The target was a methylated-DNA--protein-cysteine methyltransferase from Xanthomonadaceae, or possibly one domain of it.

Target sequence: MDSADEAKVWKVIRAIPAGTVLGYGEVGRLAGFPKRARWVAKLLASKTPAGLPWHRVLRSDGKIAFAEGSSGYERQLAALKKEGVEVRNGRVLKKRVVTEDEHLWGPPV

The starting design was a minibinder of 78 residues: HVSPEEMKMVESIISTLEKKFSAIVQMLLKQFREMLQKQGMSGKELDEAVFKFEANLYVDGNFILDDIADMLIEKLEQ

This is the structural model for those sequences.
Amino acid sequence: MDSADEAKVWKVIRAIPAGTVLGYGEVGRLAGFPKRARWVAKLLASKTPAGLPWHRVLRSDGKIAFAEGSSGYERQLAALKKEGVEVRNGRVLKKRVVTEDEHLWGPPV
Amino acid sequence: HVSPEEMKMVESIISTLEKKFSAIVQMLLKQFREMLQKQGMSGKELDEAVFKFEANLYVDGNFILDDIADMLIEKLEQ
Repeated sequence: MDSADEAKVWKVIRAIPAGTVLGYGEVGRLAGFPKRARWVAKLLASKTPAGLPWHRVLRSDGKIAFAEGSSGYERQLAALKKEGVEVRNGRVLKKRVVTEDEHLWGPPV
Repeated sequence: HVSPEEMKMVESIISTLEKKFSAIVQMLLKQFREMLQKQGMSGKELDEAVFKFEANLYVDGNFILDDIADMLIEKLEQ
């Protein structure tokens, strides 16, 4: 995976609207890299550009990746709460949001 | 097929491992922070370095735990 591939991931993450979230796998799929959730997560942990809304990206099950009560958890939780995202027991209470990509291919079933 | 009771067992094992892993991470973060402070790092730079280390540890740990859960489920399905 090279810097051009990484840029595709950044483009997807920048497009996530405030108040919505995606899983690592969903980010990868939308960027053209299906089944690459682990790679997306590692990329975010190591290379996140300044100003990227990394807090909008979660584990595939909707859990915040950090343990509850940790400084990383509190940082991500605070950012999500500012955007009106509800979190219960470390898990985002996610409303389904139709993305531009889904709109182009029709609704998921 | 994995029964509801068997799945509950898997979830219990993973939950226990998550708690132990989190405790280890917090110990490592404390030691890492102290090491960086001895080298003269402080303030926001220190906090960001520790945060980045924490993020990397949880990414790796969470995928390891997912792999363990998958292995347990696979064994039960045999």

The site on the target centred on a nonpolar patch formed by Ala41, Ala45, Trp54 and Phe66. Around it lay the positively charged Arg38, Lys42, Arg59 and Arg75, along with serines and backbone groups available for hydrogen bonding. The binder met this surface mainly through its second helix.

All structures and binding effects described here came from computation rather than experiment. Each variant was made from the working design, the best one up to that point. Below, residues belong to the binder unless assigned to the target.

## Variant 1

Asn56Leu/Asp60Trp/Phe63Asp was predicted to weaken binding greatly. Asn56 had hydrogen-bonded to the backbone of target Ala45, Asp60 had formed a salt bridge with target Lys42, and Phe63 had rested against target Ala37, Arg38 and Ala41. The variant could not be placed reliably, but neither leucine nor tryptophan could have reproduced the polar interaction it replaced.

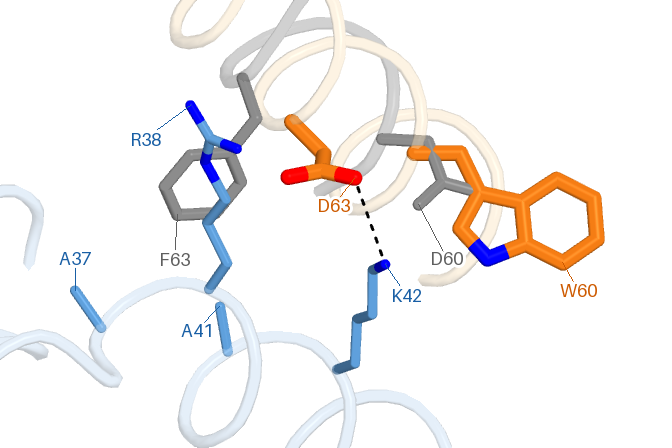
Phe63Asp and Asp60Trp beside target Ala37, Arg38, Ala41 and Lys42, with old side chains gray, new ones orange and target residues blue. The close-ups each come from a single predicted structure, whose polar contacts are dashed; only those that persist from model to model count as bonds in the text.

## Variant 2

With Asn62Tyr/Phe63Tyr/Asp67Trp, predicted affinity fell sharply. Asn62 had lain against target Arg59 and bonded to the backbone of target Ala65, while Asp67 had paired with target Arg38. No dependable complex emerged. Bulky rings may have been poor substitutes for these compact polar groups.

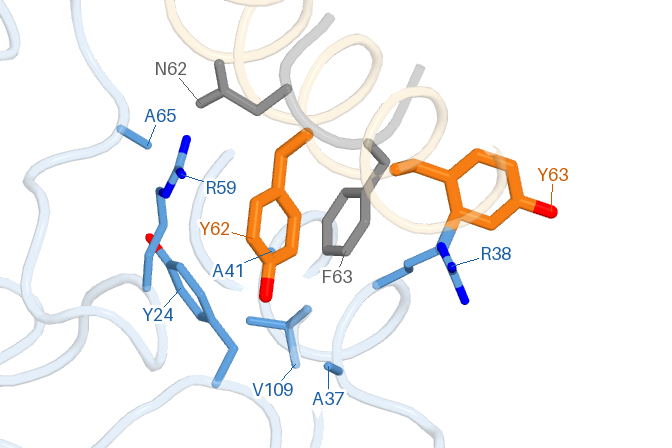
Asn62Tyr and Phe63Tyr near target Arg38, Ala41, Arg59 and Ala65.

## Variant 3

Computed binding went down with Asn56Met/Tyr58Met/Phe63Gln. The mutations removed the Tyr58 ring from target Ala65, Phe66 and Ala67, along with the Phe63 ring and the hydrogen-bonding amide of Asn56. Any of these losses could have mattered, and the new arrangement was uncertain.

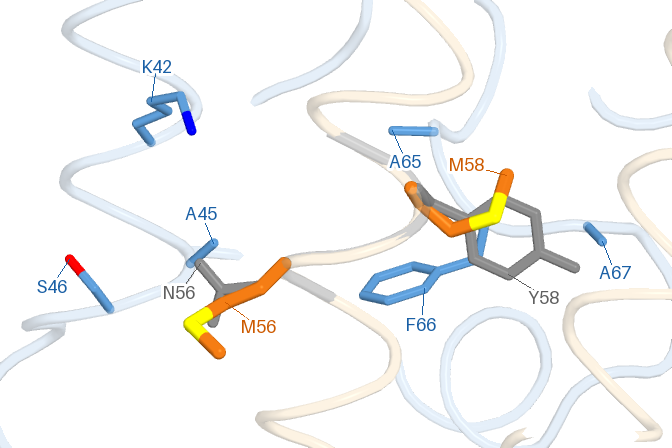
Tyr58Met and Asn56Met with target Ala45, Ala65, Phe66 and Ala67.

## Variant 4

Glu18Gln/Ala55Glu was expected to be a much weaker binder. Glu18 had formed a salt bridge with target Lys63, and Ala55 had nestled against target Ala45 and Phe66. Although the model gave no trustworthy geometry, a larger, charged side chain probably fitted badly on that nonpolar patch.

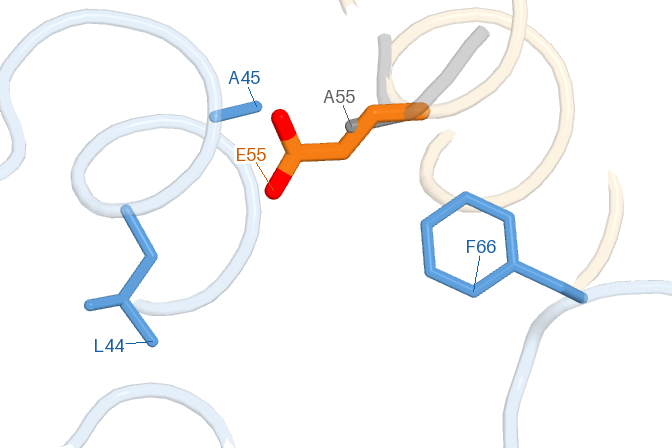
Ala55Glu beside target Leu44, Ala45 and Phe66.

## Variant 5

With Lys52Arg/Ala69Arg, predicted affinity rose, and this became the working design. Lys52 had bonded to the backbone of target Ser46. Arg52 still leaned on that serine but bonded to the backbone of target Leu44 and Ala45, plausibly because its broad guanidinium group can span neighbouring carbonyls. Arg69 made no lasting target contact, though a contribution could not be excluded. Meanwhile, Tyr58 lost its packing against target Ala65, as did Phe63 against target Ala37.

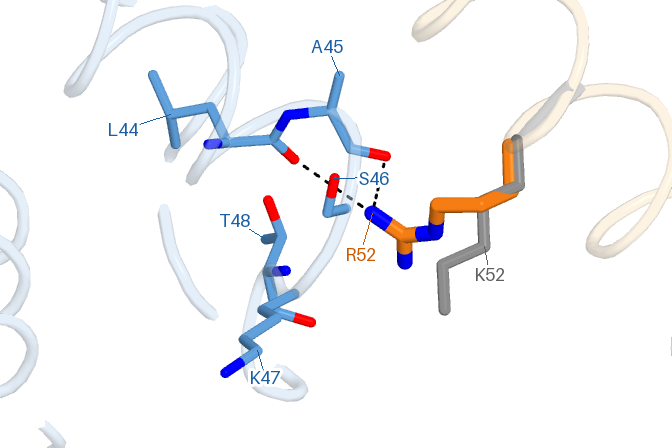
Lys52Arg alongside the target segment from Leu44 to Thr48.

## Variant 6

Phe21Leu/Phe63Asn/Ile68Thr was predicted to strengthen binding, and all three mutations were carried forward. Phe63 had covered target Arg38 and Ala41, whereas Asn63 touched only the arginine and added a hydrogen bond to it. An amide may have suited this charged edge better than a ring. Positions 21 and 68 had no steady target contact before or after, but could have acted through the binder's fold. Val59 also lost a contact with target Ala45.

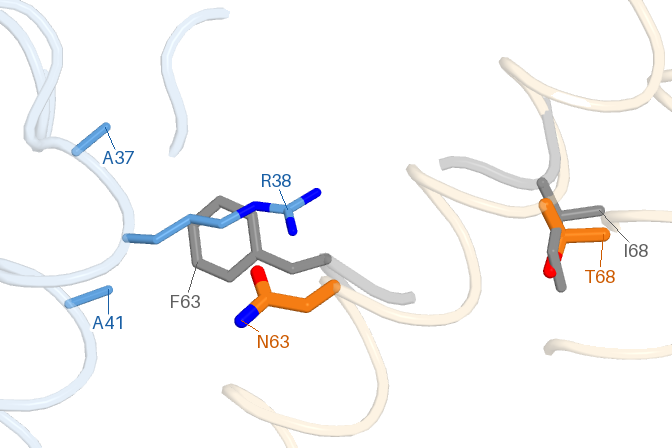
Phe63Asn and Ile68Thr, shown with target Ala37, Arg38 and Ala41.

## Variant 7

Predicted affinity was far lower for Phe51Ser/Asn63Tyr. Phe51 had fitted against target Trp54, Phe66, Gly72 and Arg75, a surface that serine is too small to cover. Tyrosine also replaced the amide bonded to target Arg38. Lost nonpolar packing was a likely cause, though the variant's position on the target remained unresolved.

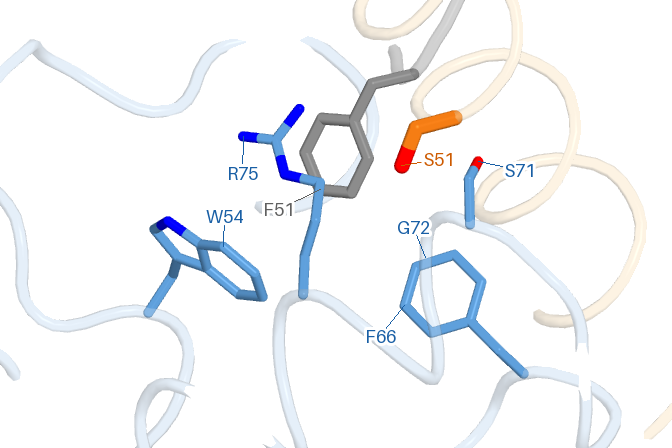
Phe51Ser among target Trp54, Phe66, Gly72 and Arg75.

## Variant 8

With Arg52Leu/Val59Tyr, computed binding went down steeply. Leucine could not supply the hydrogen bond from Arg52 to the backbone of target Ala45, and tyrosine may have been too large for the place Val59 occupied against target Ala41 and Lys42. There was no reliable structure to test either idea.

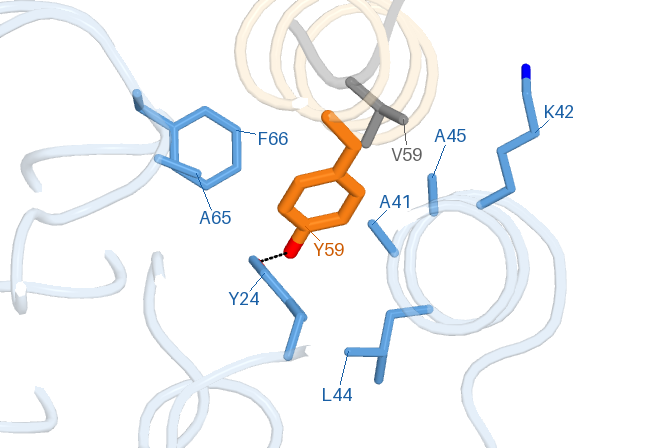
Val59Tyr near target Ala41, Lys42, Ala45 and Phe66.

## Variant 9

Phe51Trp/Ala55Gln/Asp66Ser was expected to be a far weaker binder. Phe51 and Ala55 had both touched target Phe66, so enlarging them together may have crowded the centre of the interface. Serine also lacked the charge that had paired Asp66 with target Arg59. The new contacts could not be assigned.

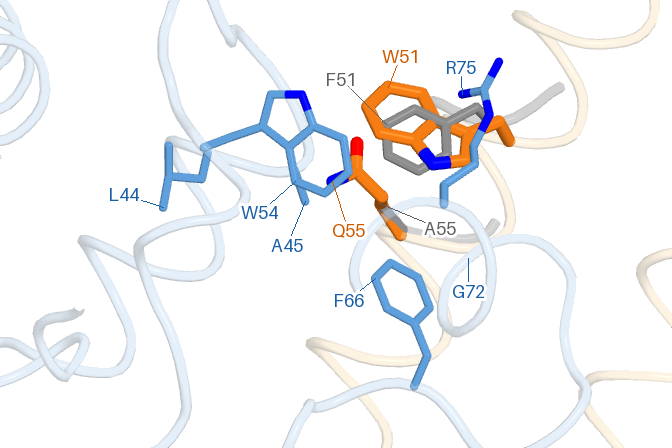
Phe51Trp and Ala55Gln with target Ala45, Trp54, Phe66 and Arg75.

## Variant 10

Predicted affinity fell greatly with Arg52Asn/Asn63Glu. Asn52 only grazed target Ala45, without the arginine's backbone bond, and Asn56 lost a hydrogen bond to target Ser46. Glu63 replaced the hydrogen bond to target Arg38 with a salt bridge, showing that a new charge pair need not improve the prediction.

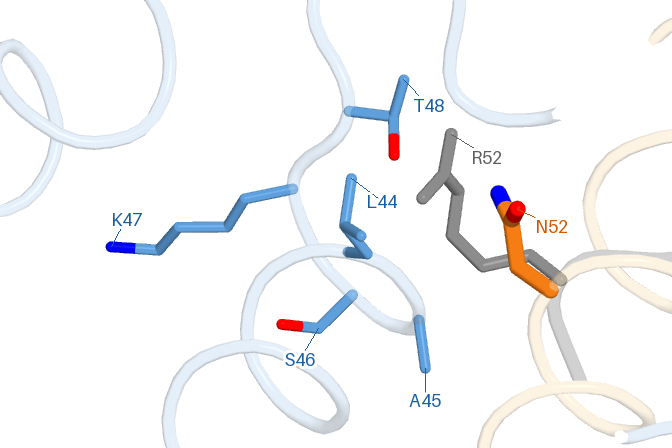
Arg52Asn beside target Leu44, Ala45, Ser46, Lys47 and Thr48.

## Variant 11

Arg52Tyr/Glu54Lys/Asn62Trp was predicted to weaken binding severely. Glu54 had lain against target Phe66 while hydrogen-bonding to target Ser70, Ser71 and the Gly72 backbone. Lysine's charged amine cannot accept such bonds, and the side chains linking positions 52 and 62 to the target backbone were replaced too. Together, these changes may explain why no convincing complex was found.

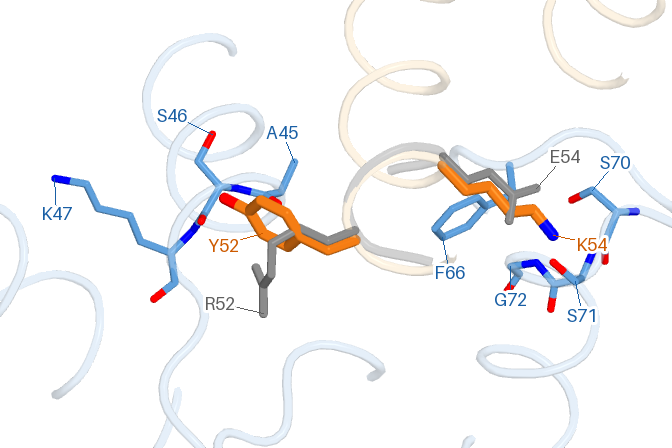
Arg52Tyr and Glu54Lys laid onto the earlier design's pose, near target Ala45, Ser46, Phe66, Ser70 and Gly72.

## Variant 12

For Glu54Tyr/Tyr58Gln, predicted affinity was much lower. The mutations removed both the carboxylate held by target Ser70, Ser71 and Gly72 and the ring lying on target Phe66 and Ala67. The binding geometry was uncertain, but the polar and aromatic roles did not appear interchangeable.

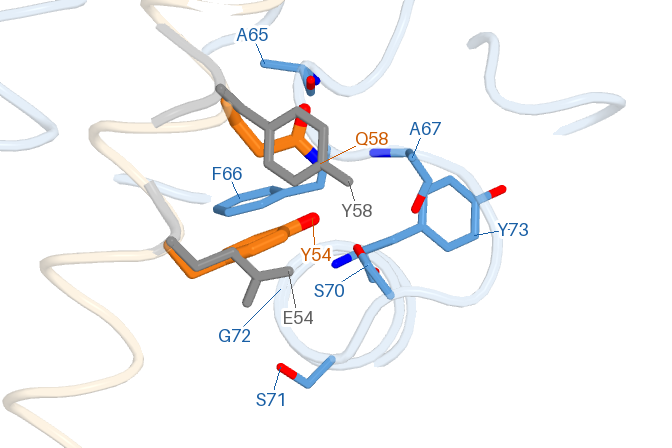
Glu54Tyr and Tyr58Gln superimposed on the earlier design's pose, with target Phe66, Ala67, Ser70, Ser71 and Gly72.

## Variant 13

With Tyr58Phe/Asp60Trp, computed binding went down. Phe58 kept the ring contacts with target Phe66 and Ala67 and also reached target Ser70. Trp60 found no stable partner, whereas Asp60 had paired with target Lys42. The lost salt bridge seemed the likelier cause, although the mutations were not tested separately.

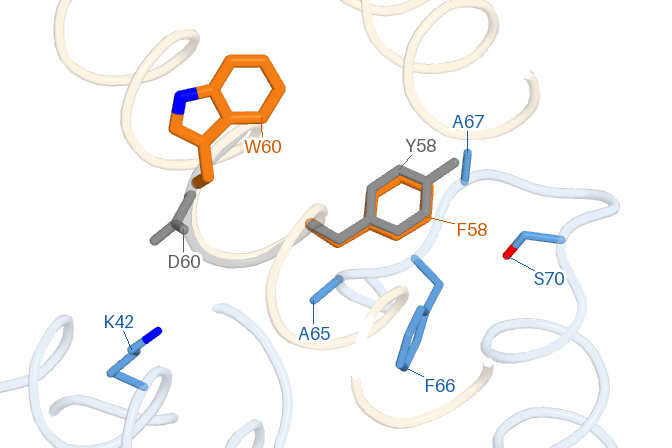
Tyr58Phe and Asp60Trp near target Lys42, Phe66, Ala67 and Ser70.

## Variant 14

Arg52Asn/Asn56Gln was expected to be a weaker binder. Asn52 again scarcely reached target Ala45. In the working design, Asn56 hydrogen-bonded to target Lys42, Ser46 and the Ala45 backbone, but Gln56 retained only packing against that alanine. Side-chain length therefore seemed to matter even when the amide was preserved.

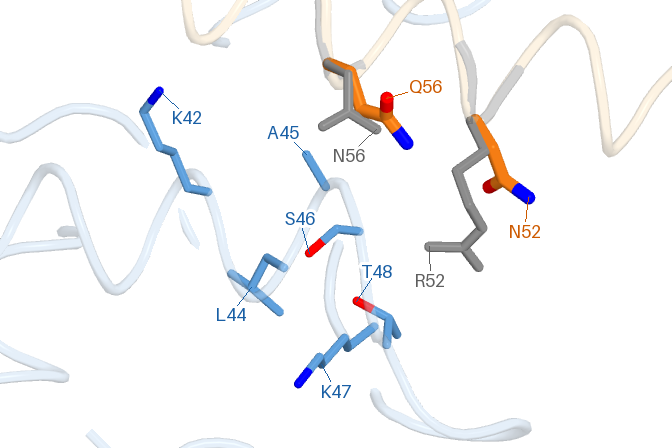
Asn56Gln and Arg52Asn beside target Lys42, Ala45 and Ser46.

## Variant 15

Predicted affinity fell steeply with Ser22Glu/Asn62Asp/Asn63Ile. Ser22 had only brushed target Ala67, while Asn62 had bonded to the backbone of target Ala65 and Asn63 to target Arg38. No placement was dependable. The loss may reflect that aspartate lacks the amide's hydrogen-bond donor and isoleucine has no polar side-chain group.

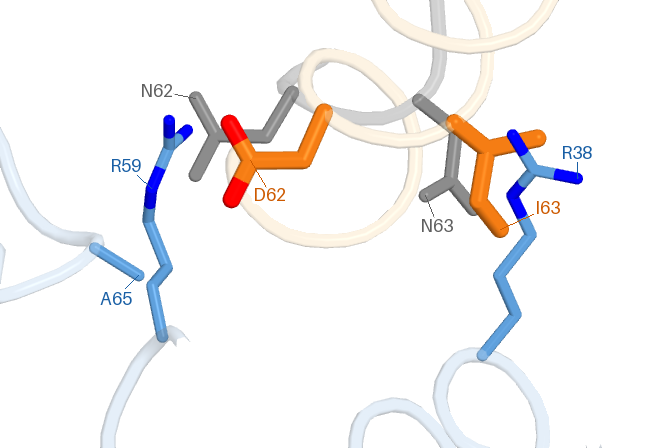
Asn62Asp and Asn63Ile with target Arg38, Arg59 and Ala65.

## Variant 16

With Gln26Glu/Asp47Tyr, computed binding went up, and both mutations entered the working design. Position 26 stayed in marginal contact with target Ser70. Asp47 had hardly reached target Arg75, but Tyr47 packed against it. Aromatic rings associate well with arginine, making this the more plausible source of the gain, although the added charge of Glu26 could also have helped.

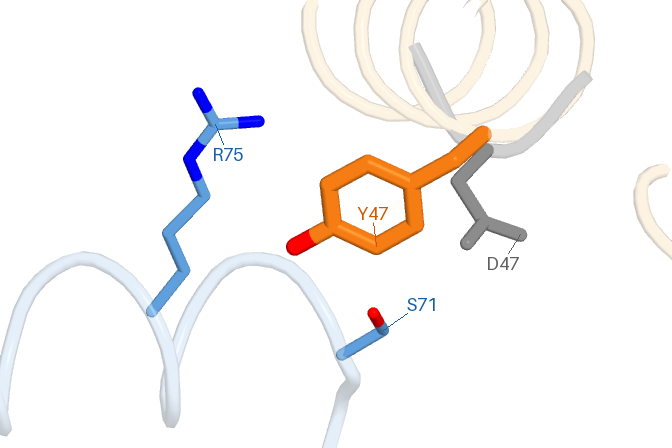
Asp47Tyr beside target Ser71 and Arg75.

## Variant 17

Ala23Ile/Asn63Glu was predicted to weaken binding greatly. Neither residue at position 23 engaged the target steadily. Glu63 again exchanged the hydrogen bond to target Arg38 for a salt bridge, while Asn56 lost its bond to target Lys42. Glutamate may have disturbed nearby polar contacts, or isoleucine the fold, but the contacts alone did not explain so large a change.

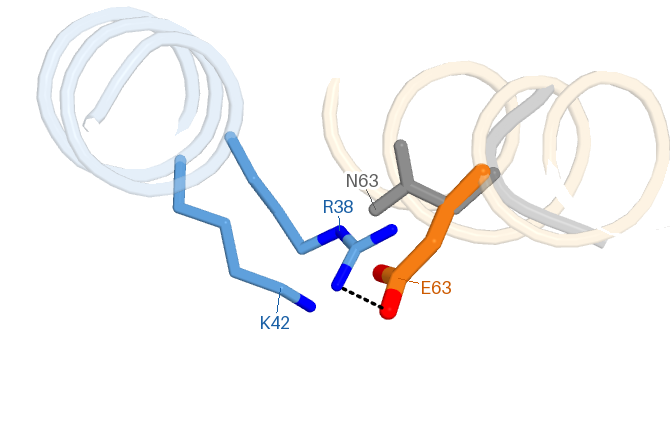
Asn63Glu near target Arg38 and Lys42.

## Variant 18

Predicted affinity was far lower with Glu48Arg/Asn63Asp. Arg48 gave up the salt bridge to target Arg75 and merely skimmed target Ala50. Asp63 formed a salt bridge with target Arg38 while Asp67 lost its own, suggesting competition for that arginine. Phe51 also parted from target Gly72, and Arg52 shifted a backbone bond from target Ala45 to Thr48. New links from Glu18 to target Lys63 and from Tyr47 to target Arg75 apparently did not compensate.

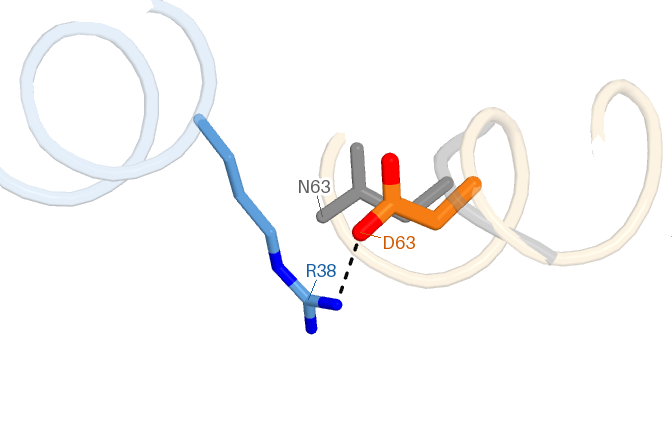
Asn63Asp beside target Arg38.

## Variant 19

With Glu26Ala/Glu48Arg/Asn63Leu, computed binding went down sharply. Glu26 had made only glancing contact with target Ser70. The complex could not be modelled with confidence, but Arg48 may have repelled target Arg75, the former partner of Glu48, and leucine could not keep the hydrogen bond to target Arg38.

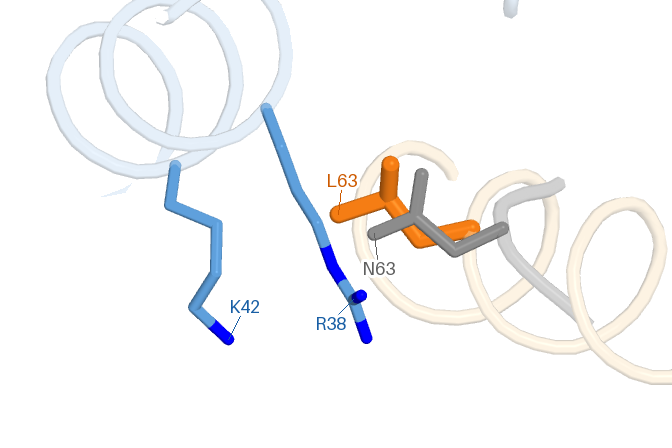
Asn63Leu with target Arg38 and Lys42.

## The resulting design

Variant 16 was the best overall, with predicted affinity far higher than at the start and a confidently modelled interface. It carried Phe21Leu/Gln26Glu/Asp47Tyr/Lys52Arg/Phe63Asn/Ile68Thr/Ala69Arg.

Final sequence: HVSPEEMKMVESIISTLEKKLSAIVEMLLKQFREMLQKQGMSGKELYEAVFRFEANLYVDGNNILDDTRDMLIEKLEQ

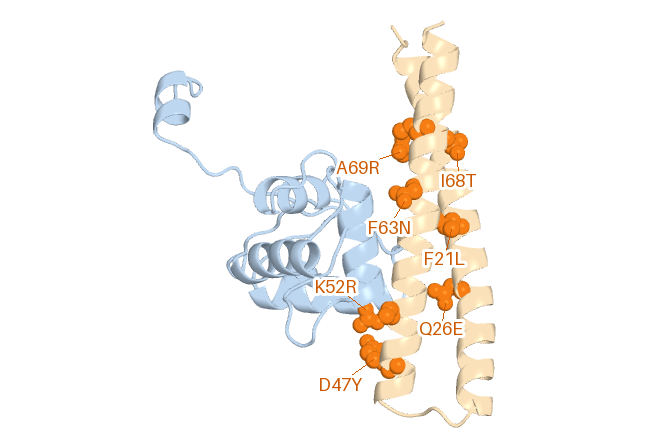
The whole final complex, with the target pale blue, the binder pale orange and side chains that differ from the start as orange spheres.

Because mutations were always made in groups, the preferences of single positions remained inferences. At the centre, the predictions favored a helix with closely fitting nonpolar side chains: Phe51 against target Trp54 and Phe66, an aromatic ring at 58 over target Phe66 and Ala67, small Ala55 against target Ala45, and compact Val59 against target Ala41.

Around this core, they favored hydrogen-bonding groups of suitable reach: arginine at 52, glutamate at 54 and asparagine at 56, 62 and 63. At the rim, they favored acidic Glu48, Asp60, Asp66 and Asp67 opposite target Arg75, Lys42, Arg59 and Arg38, respectively, with Tyr47 also resting on target Arg75.

The predictions went against variants that enlarged positions 55 or 59, removed the rings at 51 or 58, replaced the side chains bonded to the target backbone at 54, 56 or 62, or gave up the rim's salt bridges. Extra negative charge was no general remedy: beside target Arg38, they favored designs with a neutral asparagine at 63, leaving the charge pairing to Asp67.